# Antibody Fv variants against N-acetylmuramoyl-L-alanine amidase

The target is N-acetylmuramoyl-L-alanine amidase: MRPIKELIWHCTATPEGREVSVATIRQWHKERGWSDIGYHKVVHLDGTVEDGRPEATVGAHTSGHNTGTIGYVYVGGCDAKMNPKDTRTDAQKKAMLALTRQAIAKYGLKKVSGHNQYAAKACPSFDVRKDPIGNLV

The starting Fv, numbered sequentially along each chain: VH: QVQLVQSGAEVKKPGSSVKVSCKASGYTFTDYAYEWVRQAPGQGLEWMGIIIPIINVTDYNQRFKGRVTITADESTSTAYMELSSLRSEDTAVYYCARDEPRFPTYLDLWGQGTLVTVSS VL: DIVMTQTPLSLSVTPGQPASISCRSSQSLLFGWYINALHWYLQKPGQSPQLLIYEVSKRFSGVPDRFSGSGSGTDFTLKISRVEAEDVGVYYCMQGDELPPTFGQGTKLEIK

In silico complex, binder last:
């Protein structure tokens, strides 16, 4: 089992209210030259969670920070004009909190972070450091 | 006219703080991210940090974290950079620049620069 | 931090002749995630930097077609096919692949 010490949260950078399937994300990543979806879990608008890449396998979600981490994504992160927006539904916030607690317990995580702490981008369209999920450890 | 206009030059004593303003005009302020880059005399460019006002996300170059604060005021379309505990090596021209907020990787519009001189 | 190394640090060019500036990163710039985050800026004397080339090879609006960019991995090049007097200044490459974004040390171009 590879050591996992950090969870990094992402968004799909898609318009508020528009659902995106794991199959669609996998296809997008394959079209970009990847072998599989880069995220380990996907949180849908209604709070349901689907698996992406197996967590035992190194992900492809954060350049320079894939080793030793897992990458979870929520569907959304943009407004209708494609400007960044925290679009998390109440169901998504509940699911993300539960998933974060589960991952902390499962792996003994030392850190929960957002993509924008490591790359110059808006993803996950909120500051994890200022959110309950970023302050559990 | 699409532009970023910065506040004027400042002379500061070591240990004090400076706050530089960067006013956007000719476009919607919250459609962009704002970044700060400085240039010491005769030196290259050094990135200081970023704010994405629409989602209130900030990040700083770790070398400045703890001394630099970047803020934005939507009502005046102005970004600010405050550098505290000034030292003589902080003497530089400070630039603000804008970038696309989803993937802010390149700086397509720059302010005119603000010279900050730190001397006793 | 990713170190960007430019060569040469200065060059003096006869008007109408070509110029080439190299930029090397301390690690491969993996662009495969979202965008090609290697860019070139020109700082003319007494002015702010201005964007010339973004995403390795794309010319910014208003930049003459005598400017071109190329490269991949760790090695990137800016070329000017025919240098003109207005091209004098300092050229900087910049990576935006990882935080913090970092610049090369600059290449001063002069007319001789």
């Amino acid at each position: 089992m590879r050591p996992i010490k950090e969870l990094i949260w992402h968004c799909t950078a898609t318009p508020e209210g528009r659902e995106v399937s794991v199959a669609t994300i996998r296809q997008w990543h394959k079209e970009r030259g990847w072998s599989d979806i880069g995220y380990h879990k996907v949180v849908h608008l209604d709070g349901t969670v689907e698996d992406g890449r197996p967590e035992a396998t190194v992900g492809a979600h954060t350049s320079g920070h894939n080793t030793g981490t897992i990458g979870y994504v929520y569907v959304g992160g943009c407004d209708a004009k494609m400007n960044p927006k925290d679009t998390r539904t109440d169901a998504q916030k509940k699911a993300m909190l539960a998933l974060t607690r589960q991952a902390i317990a499962k792996y003994g995580l030392k850190k929960v972070s957002g993509h924008n702490q490591y790359a110059a981008k808006a993803c996950p369209s909120f500051d994890v450091r200022k959110d309950p999920i970023g302050n559990l450890v | 006219q699409v532009q970023l206009v910065q506040s004027g030059a400042e002379v500061k004593k070591p240990g004090s703080s400076v706050k530089v303003s960067c006013k956007a005009s000719g476009y919607t302020f919250t459609d962009y991210a704002y970044e700060w880059v400085r240039q010491a005399p005769g030196q290259g460019l050094e990135w200081m940090g970023i704010i994405i006002p629409i989602i209130n996300v900030t990040d700083y170059n770790q070398r400045f974290k703890g001394r630099v604060t970047i803020t934005a005021d939507e009502s005046t379309s102005t970004a600010y950079m405050e550098l505290s505990s000034l030292r003589s090596e902080d003497t530089a021209v400070y630039y603000c620049a804008r970038d696309e907020p989803r993937f802010p990787t390149y700086l397509d519009l720059w302010g005119q620069g603000t010279l900050v001189t730190v001397s006793s | 931090d990713i170190v960007m190394t430019q060569t040469p640090l200065s060059l003096s060019v006869t008007p109408g002749q070509p110029a080439s500036i190299s930029c090397r990163s301390s690690q491969s710039l993996l662009f495969g995630w979202y965008i090609n985050a290697l860019h070139w800026y020109l700082q003319k004397p007494g002015q702010s930097p201005q964007l010339l080339i973004y995403e390795v090879s794309k010319r910014f609006s208003g930049v003459p077609d005598r400017f071109s960019g190329s490269g991949s991995g760790t090695d990137f090049t800016l070329k000017i096919s025919r240098v003109e007097a207005e091209d004098v200044g300092v050229y900087y490459c910049m990576q935006g692949d990882e935080l913090p974004p970092t610049f090369g040390q600059g290449t001063k171009l002069e007319i001789k």

The structures and binding outcomes here are all computed predictions, with no measurements behind them.

## VH R102E and VL Y34Q/G96V

VH R102 in CDR-H3 rests on target M82 and P84, VL Y34 in CDR-L1 meets target K121, and VL G96 in CDR-L3 has no consistent partner. The variant is predicted to bind far worse, so the start remains the working design. No reliable pose emerges to show which mutation is responsible.

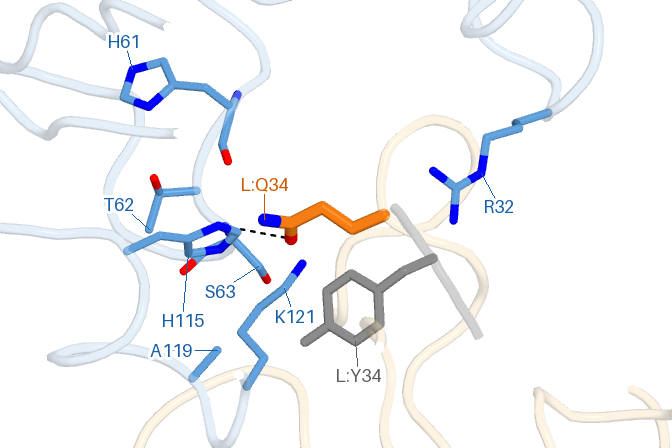
VL Y34Q, old side chain gray and new one orange, with target residues including R32 and K121 in blue. Here and below, any dashes link polar atoms that lie close in one sampled model; only those that persist from model to model count as bonds in the text.

## VL G32A/E98D

VL G32 in CDR-L1 grazes target R32 and W34, while VL E98 in CDR-L3 skims target S63, G64 and Y118. The pair is expected to reduce affinity sharply and is dropped. The complex is too uncertain to explain why.

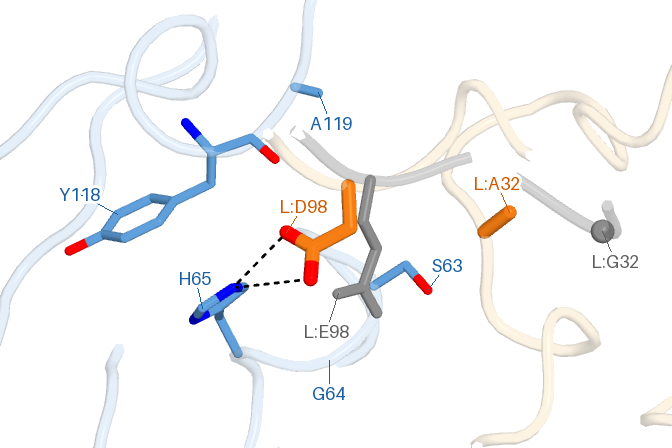
VL G32A/E98D with target S63, G64 and Y118.

## VL W33D

In CDR-L1, VL W33 lies against target W34 and A60, its backbone hydrogen-bonded to target R32. Aspartate is predicted to strengthen binding and enters the working design. The backbone bond survives, and a salt bridge to target K121 replaces the ring's packing, suggesting that this basic patch suits an acid.

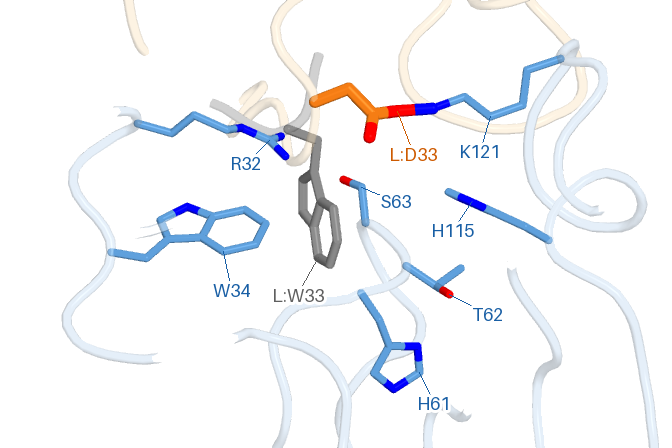
VL W33D with target R32, W34 and K121.

## VH R102L and VL Y34G

VH R102 now contacts target C78, M82 and P84 and hydrogen-bonds to the M82 backbone; VL Y34 leans on target R32. This variant is expected to be a much stronger binder, and both mutations carry forward.

VH L102 still covers target C78 and P84 and gains a backbone bond with A122. VL G34 only brushes target R32, and VL D97 gains a backbone bond with target A120. Leucine plausibly suits the nonpolar patch while glycine lets the loops settle, but their contributions cannot be separated.

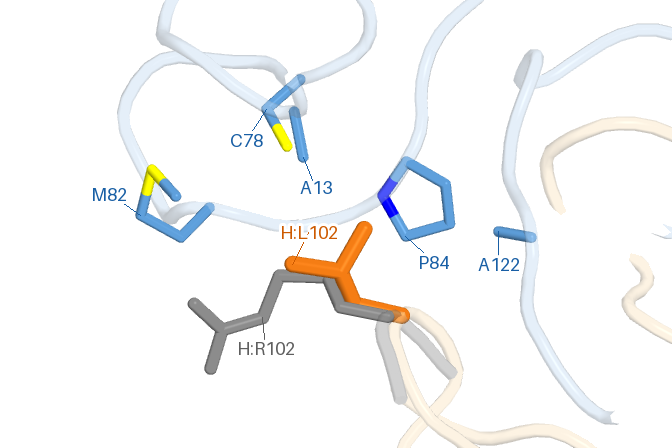
VH R102L with target C78, M82, P84 and A122.

## VL E98L

VL E98 makes glancing contact with target S63, Y118 and A119. Predicted binding is about the same with leucine, so glutamate stays. Leucine settles against target S63, apparently too peripheral a contact to matter.

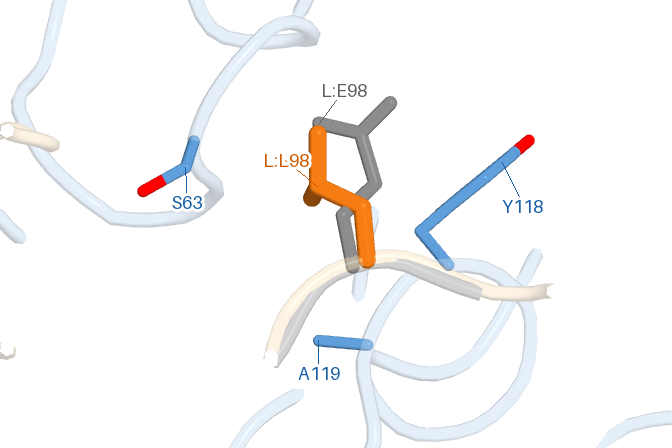
VL E98L with target S63, Y118 and A119.

## VH I52Q

VH I52 in CDR-H2 sits against target A122. Glutamine is predicted to weaken binding greatly and is rejected. It hydrogen-bonds to the backbone of target K121 and A122, but the salt bridge from VH D31 to target K81 disappears. The new bonds probably fail to repay the cost of stripping water from an amide.

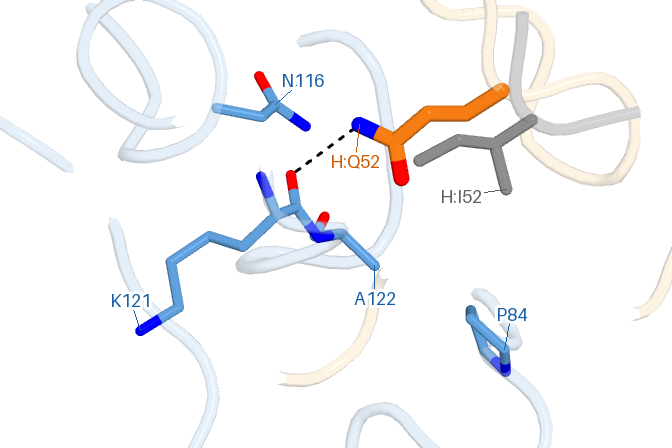
VH I52Q with target K121 and A122.

## VH P101N and VL G32A/L99Y

VH P101 in CDR-H3 touches target P84, and VL G32 grazes target R32 and W34. VL L99 in CDR-L3 lies along target Y118–A120, sharing a backbone bond with Y118. By the model, the variant is far less likely to bind, and it is discarded. No dependable pose results. VL G32A has now appeared in two such variants, though never alone.

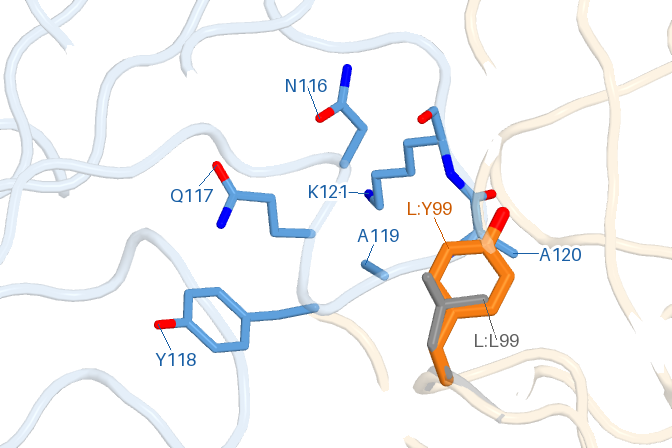
VL L99Y, laid onto the earlier design's pose, with target Y118, A119 and A120.

## VL F31D/G32E

In CDR-L1, VL F31 rests on target S63, and VL G32 lightly contacts target R32 and W34. Expected affinity hardly changes, and the working design stands. VL E32 reaches target H61, hydrogen-bonds to H115 and the S63 backbone, and pairs with K121. Lost packing at VL D31 and in CDR-H3 may offset those gains.

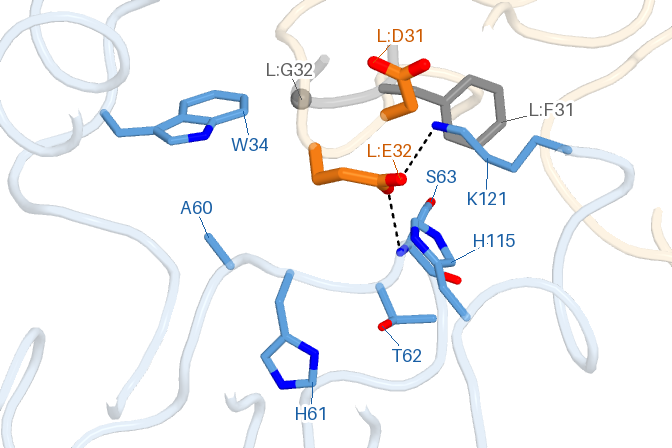
VL F31D/G32E with target H61, S63, H115 and K121.

## VL D97L/L99M

VL D97 and VL L99 form backbone bonds with target A120 and Y118, respectively. The variant is predicted to bind worse and is set aside. VL M99 preserves leucine's contacts, but VL L97 trades its bond for packing against target S63. That trade may contribute, though neither mutation is isolated.

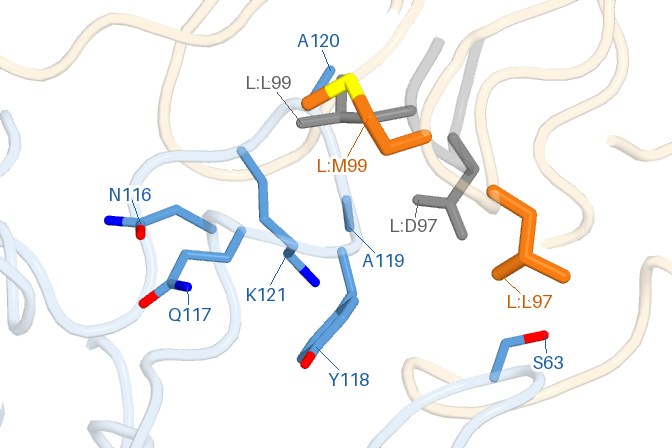
VL D97L/L99M with target S63, Y118 and A120.

## VL E98M

VL E98 skirts target S63, Y118 and A119. Methionine leaves predicted binding essentially unchanged and is not adopted. It too makes only faint contacts, consistent with a position on the rim.

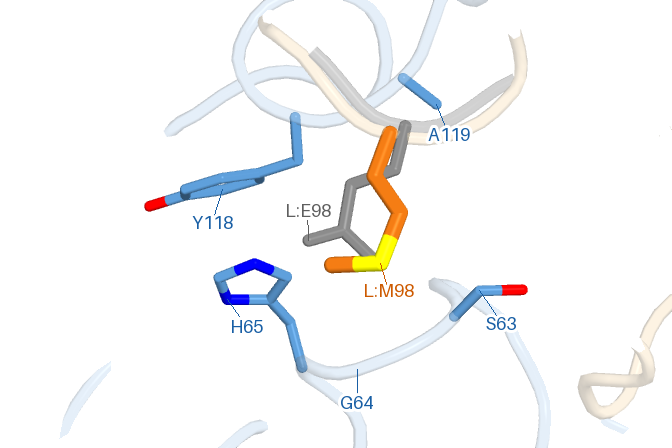
VL E98M with target S63, G64, H65 and Y118.

## VH D31G

VH D31 in CDR-H1 forms a salt bridge with target K81 and a hydrogen bond with N83. Glycine is expected to reduce affinity, so aspartate remains. Both interactions vanish with the side chain, which is the likely cause.

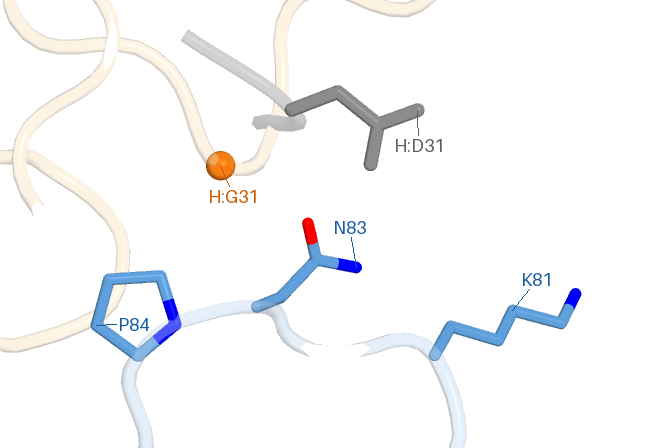
VH D31G with target K81, N83 and P84.

## VH I55L

VH I55 in CDR-H2 nestles among target P84, K85, A122 and S125. The leucine variant is expected to be a weaker binder and is not kept. Contact with target K85 goes, as does the salt bridge to K81, so isoleucine's branching seems to fit better.

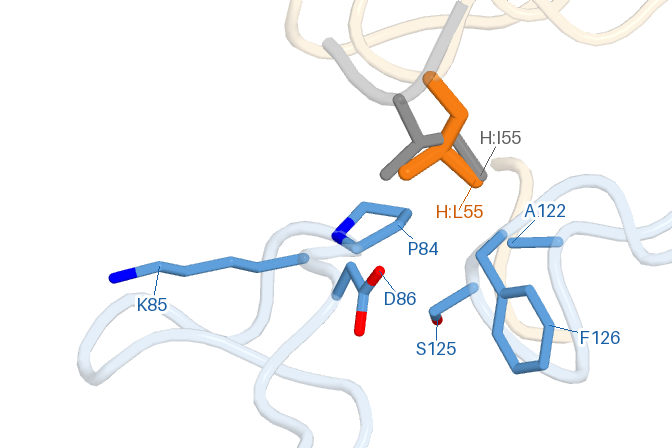
VH I55L with target P84, K85, A122 and S125.

## VH P104G and VL G32E

VH P104 in CDR-H3 presses on target A120 and K121; VL G32 brushes target R32 and W34. The pair is predicted to bind about equally well, leaving the working design in place. VH G104 gives up most of proline's contact, while VL E32 meets target A60, T62 and S63. The effects may cancel.

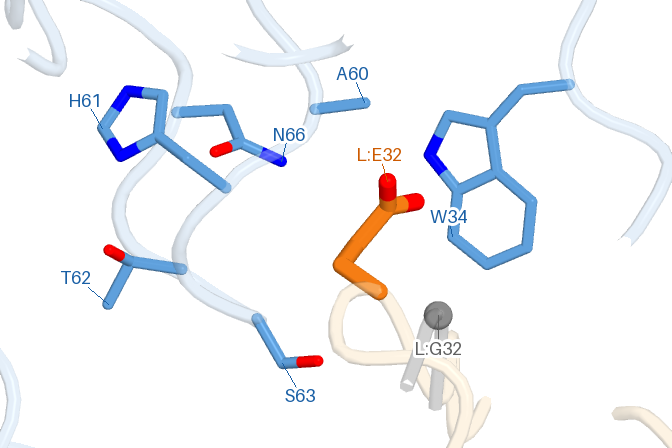
VL G32E with target A60, T62 and S63.

## VH P104W

Here VH P104, lying against target A120 and K121, changes alone. Tryptophan is predicted to weaken binding, so proline stays. The larger ring only skims target A119 and K121, and neighboring VH F103 loses its contact with target K121, suggesting that the bulk fits poorly.

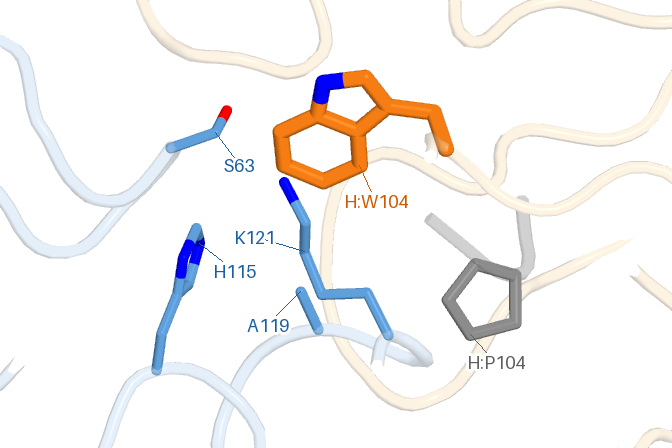
VH P104W, with the old binder laid onto the new pose, beside target A119 and K121.

## VL F31D/D97N/L99D

VL F31 touches target S63, VL D97 bonds to the target A120 backbone, and VL L99 covers target Y118–A120. The model makes this variant less likely to bind, and it is dropped. VL D31 makes little contact, VL N97 hydrogen-bonds to target S63, and VL D99 retains leucine's contacts while adding a bond to target A120. Burying that charge may be costly, as may the lost salt bridge between VH D59 and target R129.

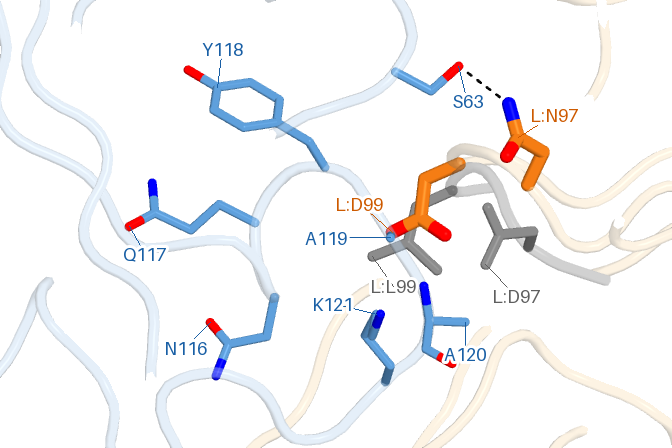
VL D97N/L99D with target S63, Y118 and A120.

## VH I52F and VL F31D/G32E

VH I52 contacts target A122, VL F31 rests on target S63, and VL G32 grazes target R32 and W34. The combination is expected to enhance affinity and becomes the working design.

VH F52 spreads across target A120, K121 and A122, and VL E32 again engages target H61, S63, H115 and K121. Because the VL pair alone makes little predicted difference, phenylalanine's broader packing probably tips the balance. Whether it would help without that pair is untested.

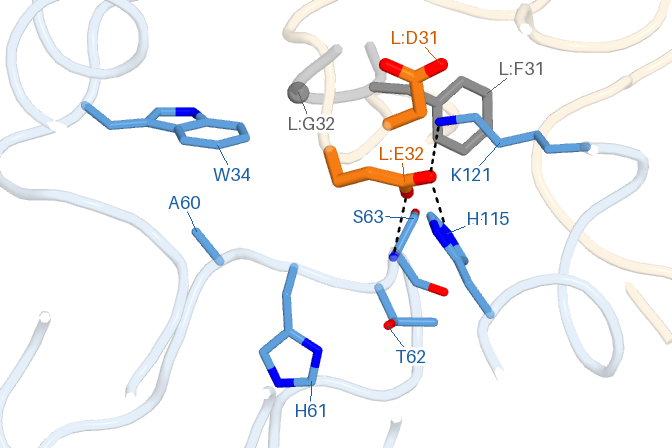
VL F31D/G32E with target W34, H61, H115 and K121.

## VH D59R and VL L30V/E32L

VH D59 in CDR-H2 pairs with target R129, VL L30 in CDR-L1 just reaches target S63, and VL E32 bonds to target R32, S63, H115 and K121. The variant is predicted to bind far worse and is rejected. VL V30 and VL L32 both find packing around target W34, but glutamate's polar network is gone, and VH R59 puts a positive charge beside target R129. Either change could drive the loss.

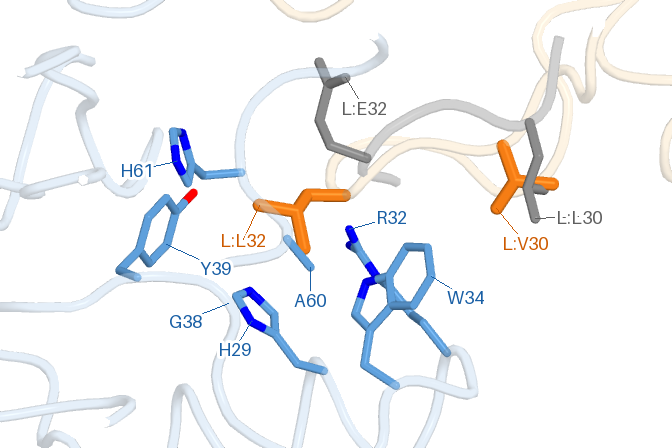
VL L30V/E32L with target H29, W34, Y39 and H61.

## The final design and what the target wants

The best design overall carries VH I52F/R102L and VL F31D/G32E/W33D/Y34G: VH: QVQLVQSGAEVKKPGSSVKVSCKASGYTFTDYAYEWVRQAPGQGLEWMGIIFPIINVTDYNQRFKGRVTITADESTSTAYMELSSLRSEDTAVYYCARDEPLFPTYLDLWGQGTLVTVSS VL: DIVMTQTPLSLSVTPGQPASISCRSSQSLLDEDGINALHWYLQKPGQSPQLLIYEVSKRFSGVPDRFSGSGSGTDFTLKISRVEAEDVGVYYCMQGDELPPTFGQGTKLEIK

It is predicted to bind far better than the start, with a confidently modelled interface.

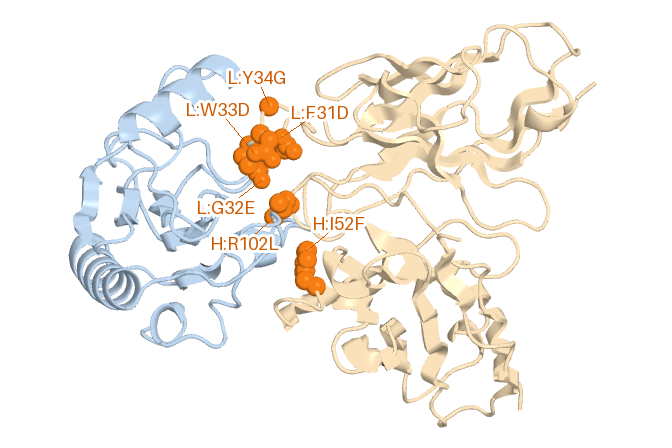
The final complex, target pale blue and binder pale orange, with side chains that differ from the start as orange spheres.

On VH, the predictions favor well-fitted nonpolar side chains: VH F52 over target A120–A122, VH I55 and VH P101 against target P84, and VH L102 on target C78, M82 and P84. VL L99 extends that packing along target Y118–A120.

They also favor acids facing the target's basic residues: VL E32 and VL D33 at target K121, the latter also pairing with target R32, and VH D59 at target R129. VH D31 appears worth keeping, although in the final model it retains only its bond to target N83. VL position 98 accepts leucine or methionine without predicted benefit.

The predictions argue against glutamine at VH 52, leucine at VH 55, glycine at VH 31 and tryptophan at VH 104. Combined mutations also cast doubt on a positive charge at VH 59 and on replacing VL D97 and VL L99 together. Extra hydrogen bonds alone do not ensure better predicted binding, so weigh each against the packing and salt bridges lost elsewhere.